Client: The target is a MarR family winged helix-turn-helix transcriptional regulator from Alphaproteobacteria.

Target sequence: MHSDDRTNNLLGALVVALGDAMRASVEKASGHGVTASAALATAFFYPGKSVDALRRILGLSAAGATRLIDRLQADGLVERRTSLDDGRSRAVLLTEAGSKCADEVLEARRAVYSRALAVLSTDERNQLARMLDTMLTALTPDRATCDRTCRLCDIAACPQDICPVELAALRVEGAE

Starting minibinder: MRRGEKLTEEEVESILYFLPKLINFFFKEFKDGKDPDDAEKEDERFQKYLDFYLDQIEKYEKENQ

Structure prediction before any mutation:
């Protein structure tokens, strides 16, 4: 009982510490807020998503997503490609400057977490990875949660065929 | 991040449009005379990203055979 209360409190403290450090590092590296940085990271791994698709991943209103993408375009970080076939959807793509910014966001984020993990042994990191898989699986009740949880993830570091949040989303979708 | 949906042809075309831009970005970074340690880490990141995009294209081709 007392150890469970302490563990709960420490988890909360860790979430605050890492969240604040990640946000500060990402914003310093990119010069943009966390949501804009997530948009750049998402477009980096998923070139060609529409503004509406990005809206759902980012957890924004339609108007909020449009304003965000417009701002990034005005800053020279993204561009839009219009399909000549139907003209309804516009693919959002990073420019070279946007790709640089996205890479810097990902590296700034990785550095925060790498510093925290560096105090653990290899065995402890492996144990932590298994615990994270378990907790993330339990925290992912649907596709929407999966997408939003990973909005700042380095997707190349966590292959989707073994990613706990993707697998959890697939299991729910397969059950219905 | 994958939502259980297969890649669309437009998404694959977007990857193929984007890849040369990514390659050019990393090529410019190598030519800027970076410290050897920084250059090695940057090359590892580039290989990781390239592998990710090639895997996505391979999955699309397999699913559309």
């Amino acid at each position: 009982m007392h150890s469970d209360d302490r563990t709960n409190n420490l988890l909360g403290a860790l979430v605050v510490a890492l969240g604040d450090a990640m946000r500060a590092s990402v914003e310093k590296a990119s010069g943009h807020g966390v949501t804009a940085s997530a948009a750049l990271a998402t477009a980096f791994f998923y070139p060609g998503k529409s503004v509406d698709a990005l809206r759902r991943i980012l957890g924004l209103s339609a108007a909020g997503a449009t304003r965000l993408i417009d701002r990034l375009q005005a800053d020279g970080l993204v561009e839009r490609r219009t399909s000549l076939d139907d003209g309804r959807s516009r693919a959002v793509l990073l420019t070279e400057a946007g790709s640089k910014c996205a890479d810097e966001v990902l590296e700034a984020r990785r550095a925060v977490y790498s510093r925290a993990l560096a105090v653990l042994s290899t065995d402890e990191r492996n144990q932590l990875a298994r615990m994270l898989d378990t907790m993330l699986t339990a925290l992912t009740p649907d596709r929407a949660t999966c997408d939003r949880t990973c909005r700042l993830c380095d997707i190349a570091a966590c292959p989707q065929d073994i990613c706990p949040v993707e697998l959890a989303a697939l299991r729910v979708e397969g059950a219905e | 991040m994958r939502r259980g949906e297969k890649l669309t042809e437009e998404e694959v075309e977007s990857i193929l449009y984007f890849l040369p831009k990514l390659i050019n970005f990393f090529f410019k970074e190598f030519k800027d005379g970076k410290d050897p340690d920084d250059a090695e880490k940057e090359d590892e990141r580039f290989q990781k990203y390239l592998d990710f995009y090639l895997d996505q294209i391979e999955k699309y081709e397999k699913e559309n055979q």

Consultant: Every structure and outcome here is computed rather than measured.

Client: What do R3H and S14N do to the binder?

Consultant: They are predicted to be harmless, with no gain. R3 makes a backbone hydrogen bond to target R143, whereas H3 bonds to target Q160 and E166. S14 rests against target P47, while the longer N14 meets G48 and hydrogen-bonds to R81. The starting design remains the running best.

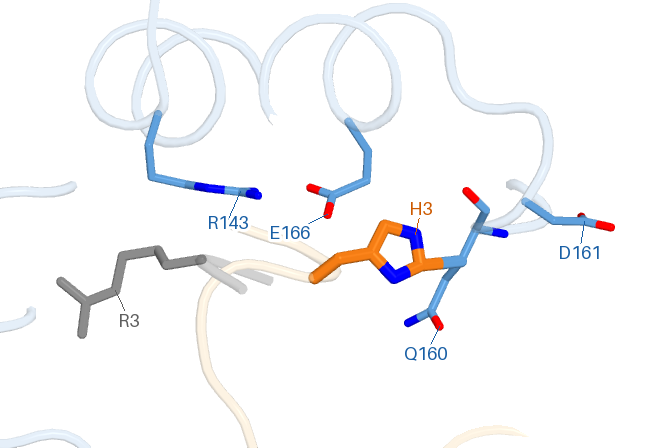
R3H near target R143, Q160 and E166 in overlaid binders, with the old side chain gray, the new one orange and target residues blue. Each close-up shows one of several predicted models, with close polar atoms joined by dashes; the discussion ignores those that don't recur across predictions.

Client: What about S14N with Y17E and F52L?

Consultant: This mutant is a far poorer predicted binder, with no reliable placement on the target. Y17 normally hydrogen-bonds to target E79 and lies against R81 and L93, while F52, in the binder's second helix, covers target F45, I155 and A156. Since S14N is tolerated alongside R3H, suspicion falls on the loss of one or both rings.

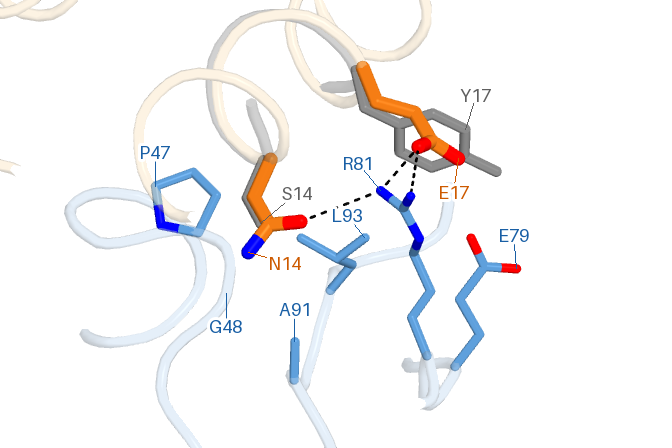
S14N and Y17E near target P47, E79, R81 and L93.

Client: And Y17H with K48F?

Consultant: Predicted affinity decreases sharply, and the pose is again uncertain. Histidine is shorter than tyrosine and may not reach target E79. Phenylalanine cannot keep the salt bridge from binder K48 to target D154. Either could be responsible.

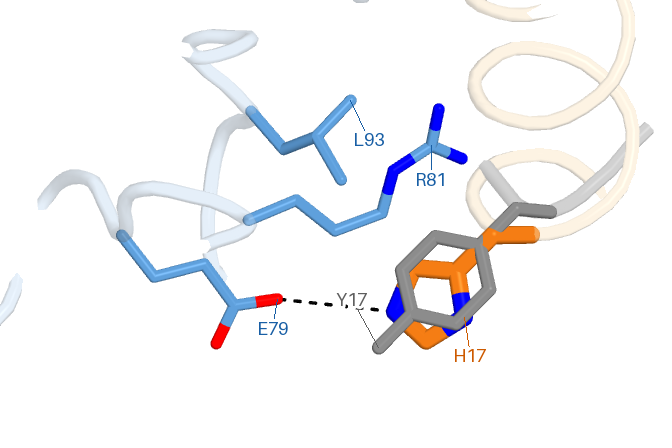
Y17H beside target E79, R81 and L93.

Client: How do M1H and E10R fare?

Consultant: Predicted affinity holds steady. M1, at the binder's N-terminus, touches target Y46 and I57; H1 moves to a cysteine-rich patch including C150 and C158. E10 only grazes the target, while R10 hydrogen-bonds to S89 and the G48 backbone. These contacts bring no net gain, so neither replacement is kept.

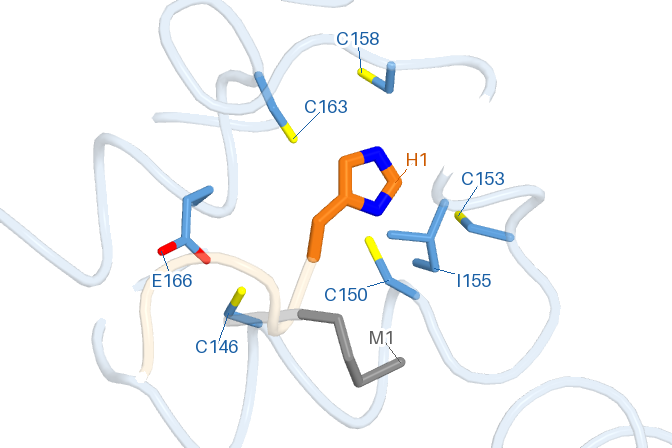
M1H among target C150, C153, I155, C158 and C163.

Client: What happens with R45Y and Y49L?

Consultant: They are predicted to be very harmful, leaving no trustworthy pose. Binder R45 forms salt bridges with target D103 and E107, and binder Y49 lies against F44 and F45 while hydrogen-bonding to D103. The mutant gives up both a charge and a ring in this region, and their effects cannot be separated.

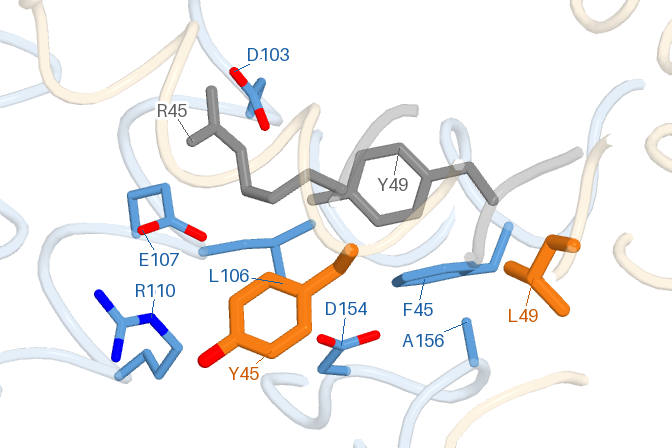
R45Y and Y49L overlaid on the earlier pose, near target F45, D103 and E107.

Client: Suppose Y17E comes with E11R?

Consultant: That pair is predicted to be harmless, though no improvement. R11 loses the salt bridge from E11 to target K49 and puts like charges together, but touches Y46. E17 sits near target E79, also a like charge, yet pairs with R81 and still meets L93. So position 17 can do without a ring, making F52L the likelier culprit in the earlier Y17E mutant.

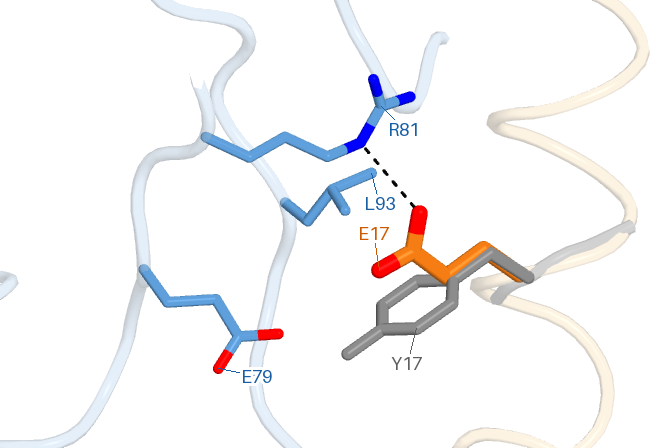
Y17E beside target E79, R81 and L93.

Client: What do M1P and R2F do?

Consultant: They make a better predicted binder, which becomes the running best. P1 keeps methionine's contacts with target Y46 and I57, adds a backbone hydrogen bond to Y46, and reaches D147, C150 and I155. R2 hardly meets the target, whereas F2 settles among T42, Y46, K49, A53, L54 and I57. A ring plausibly suits this largely nonpolar patch, although the credit belongs to the pair. Binder E5 also gains salt bridges with target K49 and R56.

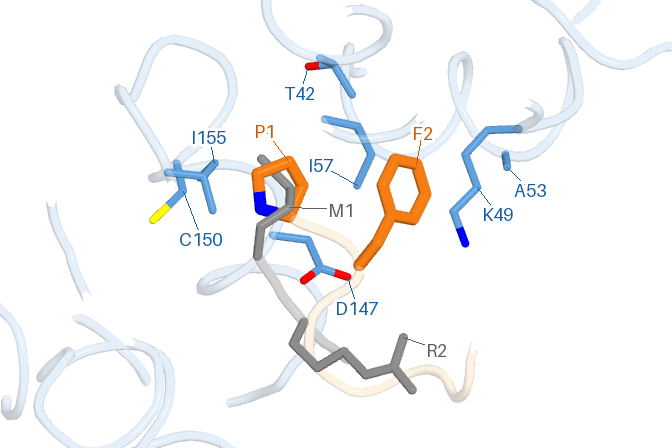
M1P and R2F near target T42, A53, I57, C150 and I155.

Client: From there, what about E13M and R45I?

Consultant: Predicted affinity decreases steeply, and no dependable pose emerges. E13 only brushes target R81, while isoleucine cannot replace the salt bridges from R45 to target D103 and E107. Both mutants lacking R45 fare badly, suggesting that its charge matters, though each carries another replacement.

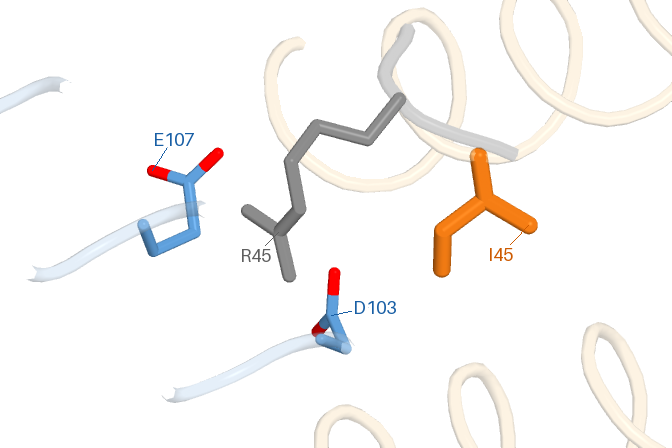
R45I overlaid on the earlier pose, beside target D103 and E107.

Client: And E11K with I15V?

Consultant: This is a poorer predicted binder. K11 turns attraction to target K49 into repulsion, the smaller V15 still touches target P47, and binder P1 loses contact with Y46, I57 and D147. E11R reverses the same charge without a net cost in its mutant, so repulsion alone is an incomplete explanation.

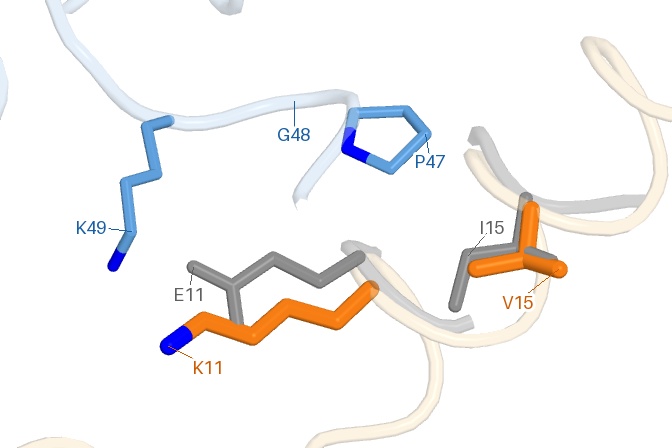
E11K and I15V beside target P47, G48 and K49.

Client: How does a mutant with P1K, Y17I and F18V do?

Consultant: Its predicted affinity decreases. K1 leaves proline's patch and touches target R143 instead. I17 keeps contact with target R81 but loses E79 and L93. V18 meets target P47 and L93 but no longer reaches F44 as F18 does. Thinner nonpolar packing may explain the drop, with no single replacement isolated.

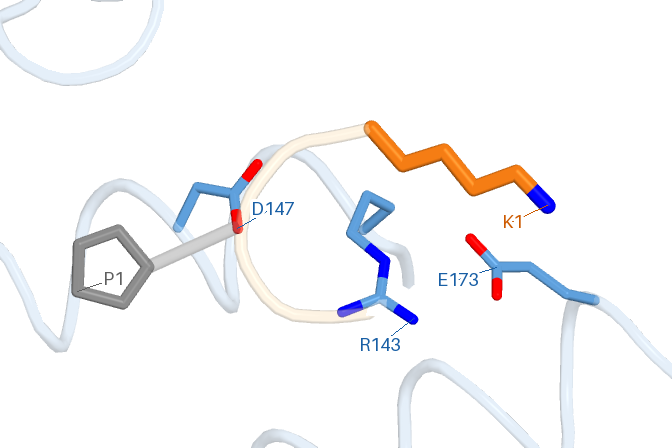
P1K in overlaid binders, near target R143, D147 and E173.

Client: What about S14N with F25N?

Consultant: Together they are predicted to be helpful, giving a new running best. N14 keeps contact with target P47, adds G48 and L93, and hydrogen-bonds to R81. F25 simply leans on target K100, whereas N25 also hydrogen-bonds to S99 and the E96 backbone, so a small amide seems to suit this polar stretch. Binder K21 gains a salt bridge with target E79. S14N brings no gain alongside R3H, which hints at F25N without proving it.

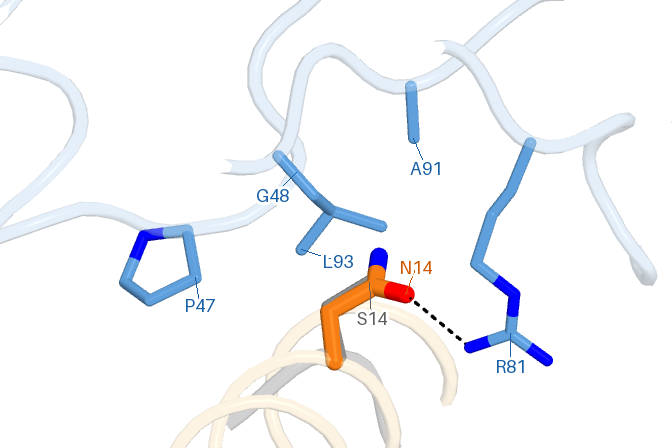
S14N near target P47, G48, R81 and L93.

Client: What comes of I15F, Y49F and F52Y?

Consultant: A much poorer predicted binder, whose position on the target is unresolved. The replacements look conservative, but F15 adds bulk where isoleucine meets target P47, F49 lacks the hydroxyl that can bond to target D103, and Y52 brings a hydroxyl to the nonpolar site around target F45, I155 and A156. Any of these might disturb the fit.

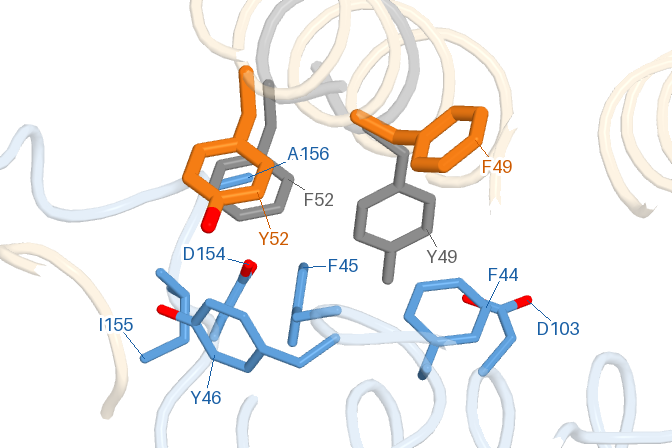
Y49F and F52Y overlaid on the earlier pose, near target F44, F45, D103 and I155.

Client: And E11D, D43K and Y53H?

Consultant: Predicted affinity increases, and this becomes the running best. H53 keeps tyrosine's hydrogen bond to the target F44 backbone and its contact with F45, and also touches P47. The shorter D11 loses the salt bridge to target K49, and position 43 has no stable target contact before or after. Elsewhere, binder N24 bonds to target E96 and binder E29 pairs with K100, while N14 loses its bond to R81. These mixed changes do not clearly explain the gain.

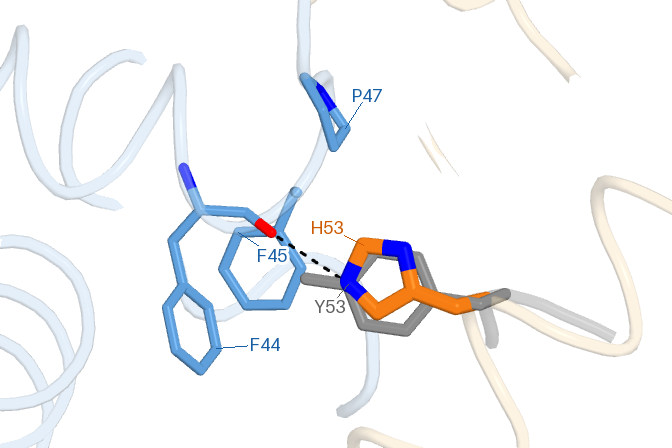
Y53H beside target F44, F45 and P47.

Client: What do F2G, R3L and Q56R do?

Consultant: They are predicted to be harmless, without improving on the running best. G2 gives up the ring's contacts and makes backbone hydrogen bonds to target Q160 and E166. L3 leaves the area R3 occupies and takes over part of F2's site, at target Y46, K49 and I57, which may compensate. Q56 scarcely reaches target Y46; R56 lies against it and bonds to the F45 backbone, though close to the like-charged K49.

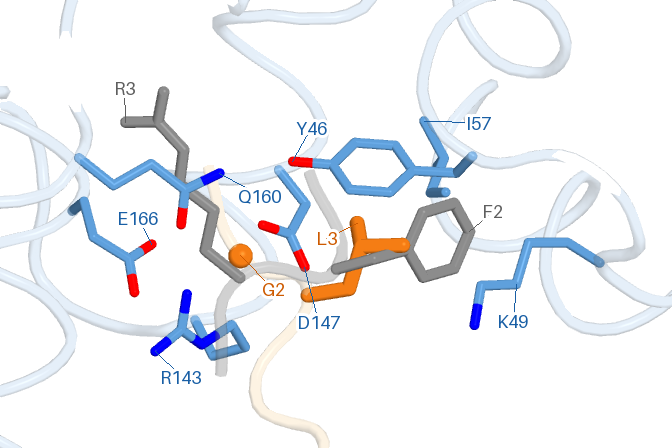
F2G and R3L near target Y46, I57, Q160 and E166.

Client: And R3L with Q56R, keeping F2?

Consultant: Predicted affinity is essentially unchanged. L3 touches target Y46 and Q160 but lacks R3's hydrogen bonds to the target I155 and C158 backbones. Binder R56 again bonds to the target F45 backbone, while P1 loses Y46, I57 and D147. Gains and losses appear to cancel, and neither replacement is kept.

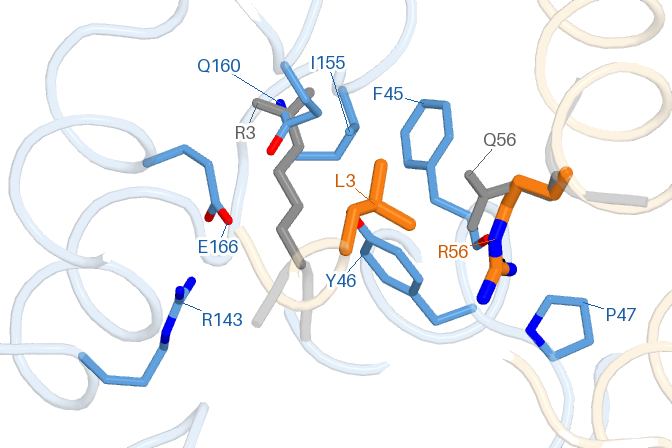
R3L and Q56R near target F45, Y46, I155 and Q160.

Client: Which design is best overall?

Consultant: The one carrying M1P, R2F, E11D, S14N, F25N, D43K and Y53H. It is a far better predicted binder than the start, with a confidently modelled interface.

Its sequence: PFRGEKLTEEDVENILYFLPKLINNFFKEFKDGKDPDDAEKEKERFQKYLDFHLDQIEKYEKENQ

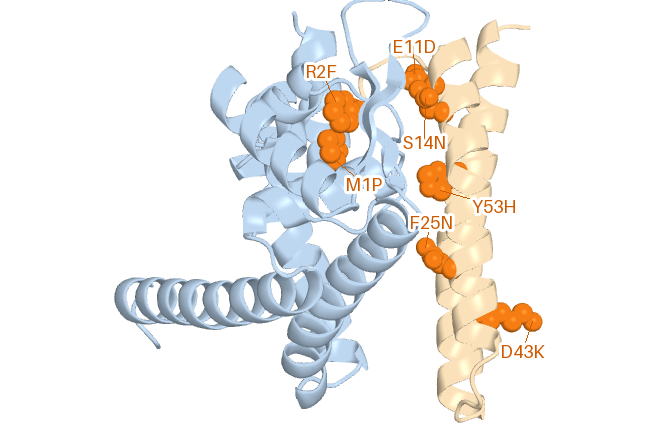
The whole final complex, with the target pale blue, the binder pale orange and side chains that differ from the start as orange spheres.

Client: What does this target want from a binder?

Consultant: The predictions favor nonpolar coverage of target F44, F45 and P47 by binder I15, F18, L22, Y49 and F52, with tyrosine or histidine at 53 bonding to the F44 backbone. They also favor a nonpolar N-terminal side chain against target Y46 and I57, supplied by P1 and F2, or by L3 when F2 is absent.

Around that core, they favor positive binder residues facing target acids: R45 at D103 and E107, K48 at D154, and K21 at E79. A small polar residue at binder position 25 suits target E96 and S99, while positions 3, 11 and 17 allow some variety.

Avoid removing the charge at binder 45 or 48, or altering Y49 or F52, even conservatively. Every such mutant is a far poorer predicted binder, although each includes other replacements, so the individual causes remain inferences.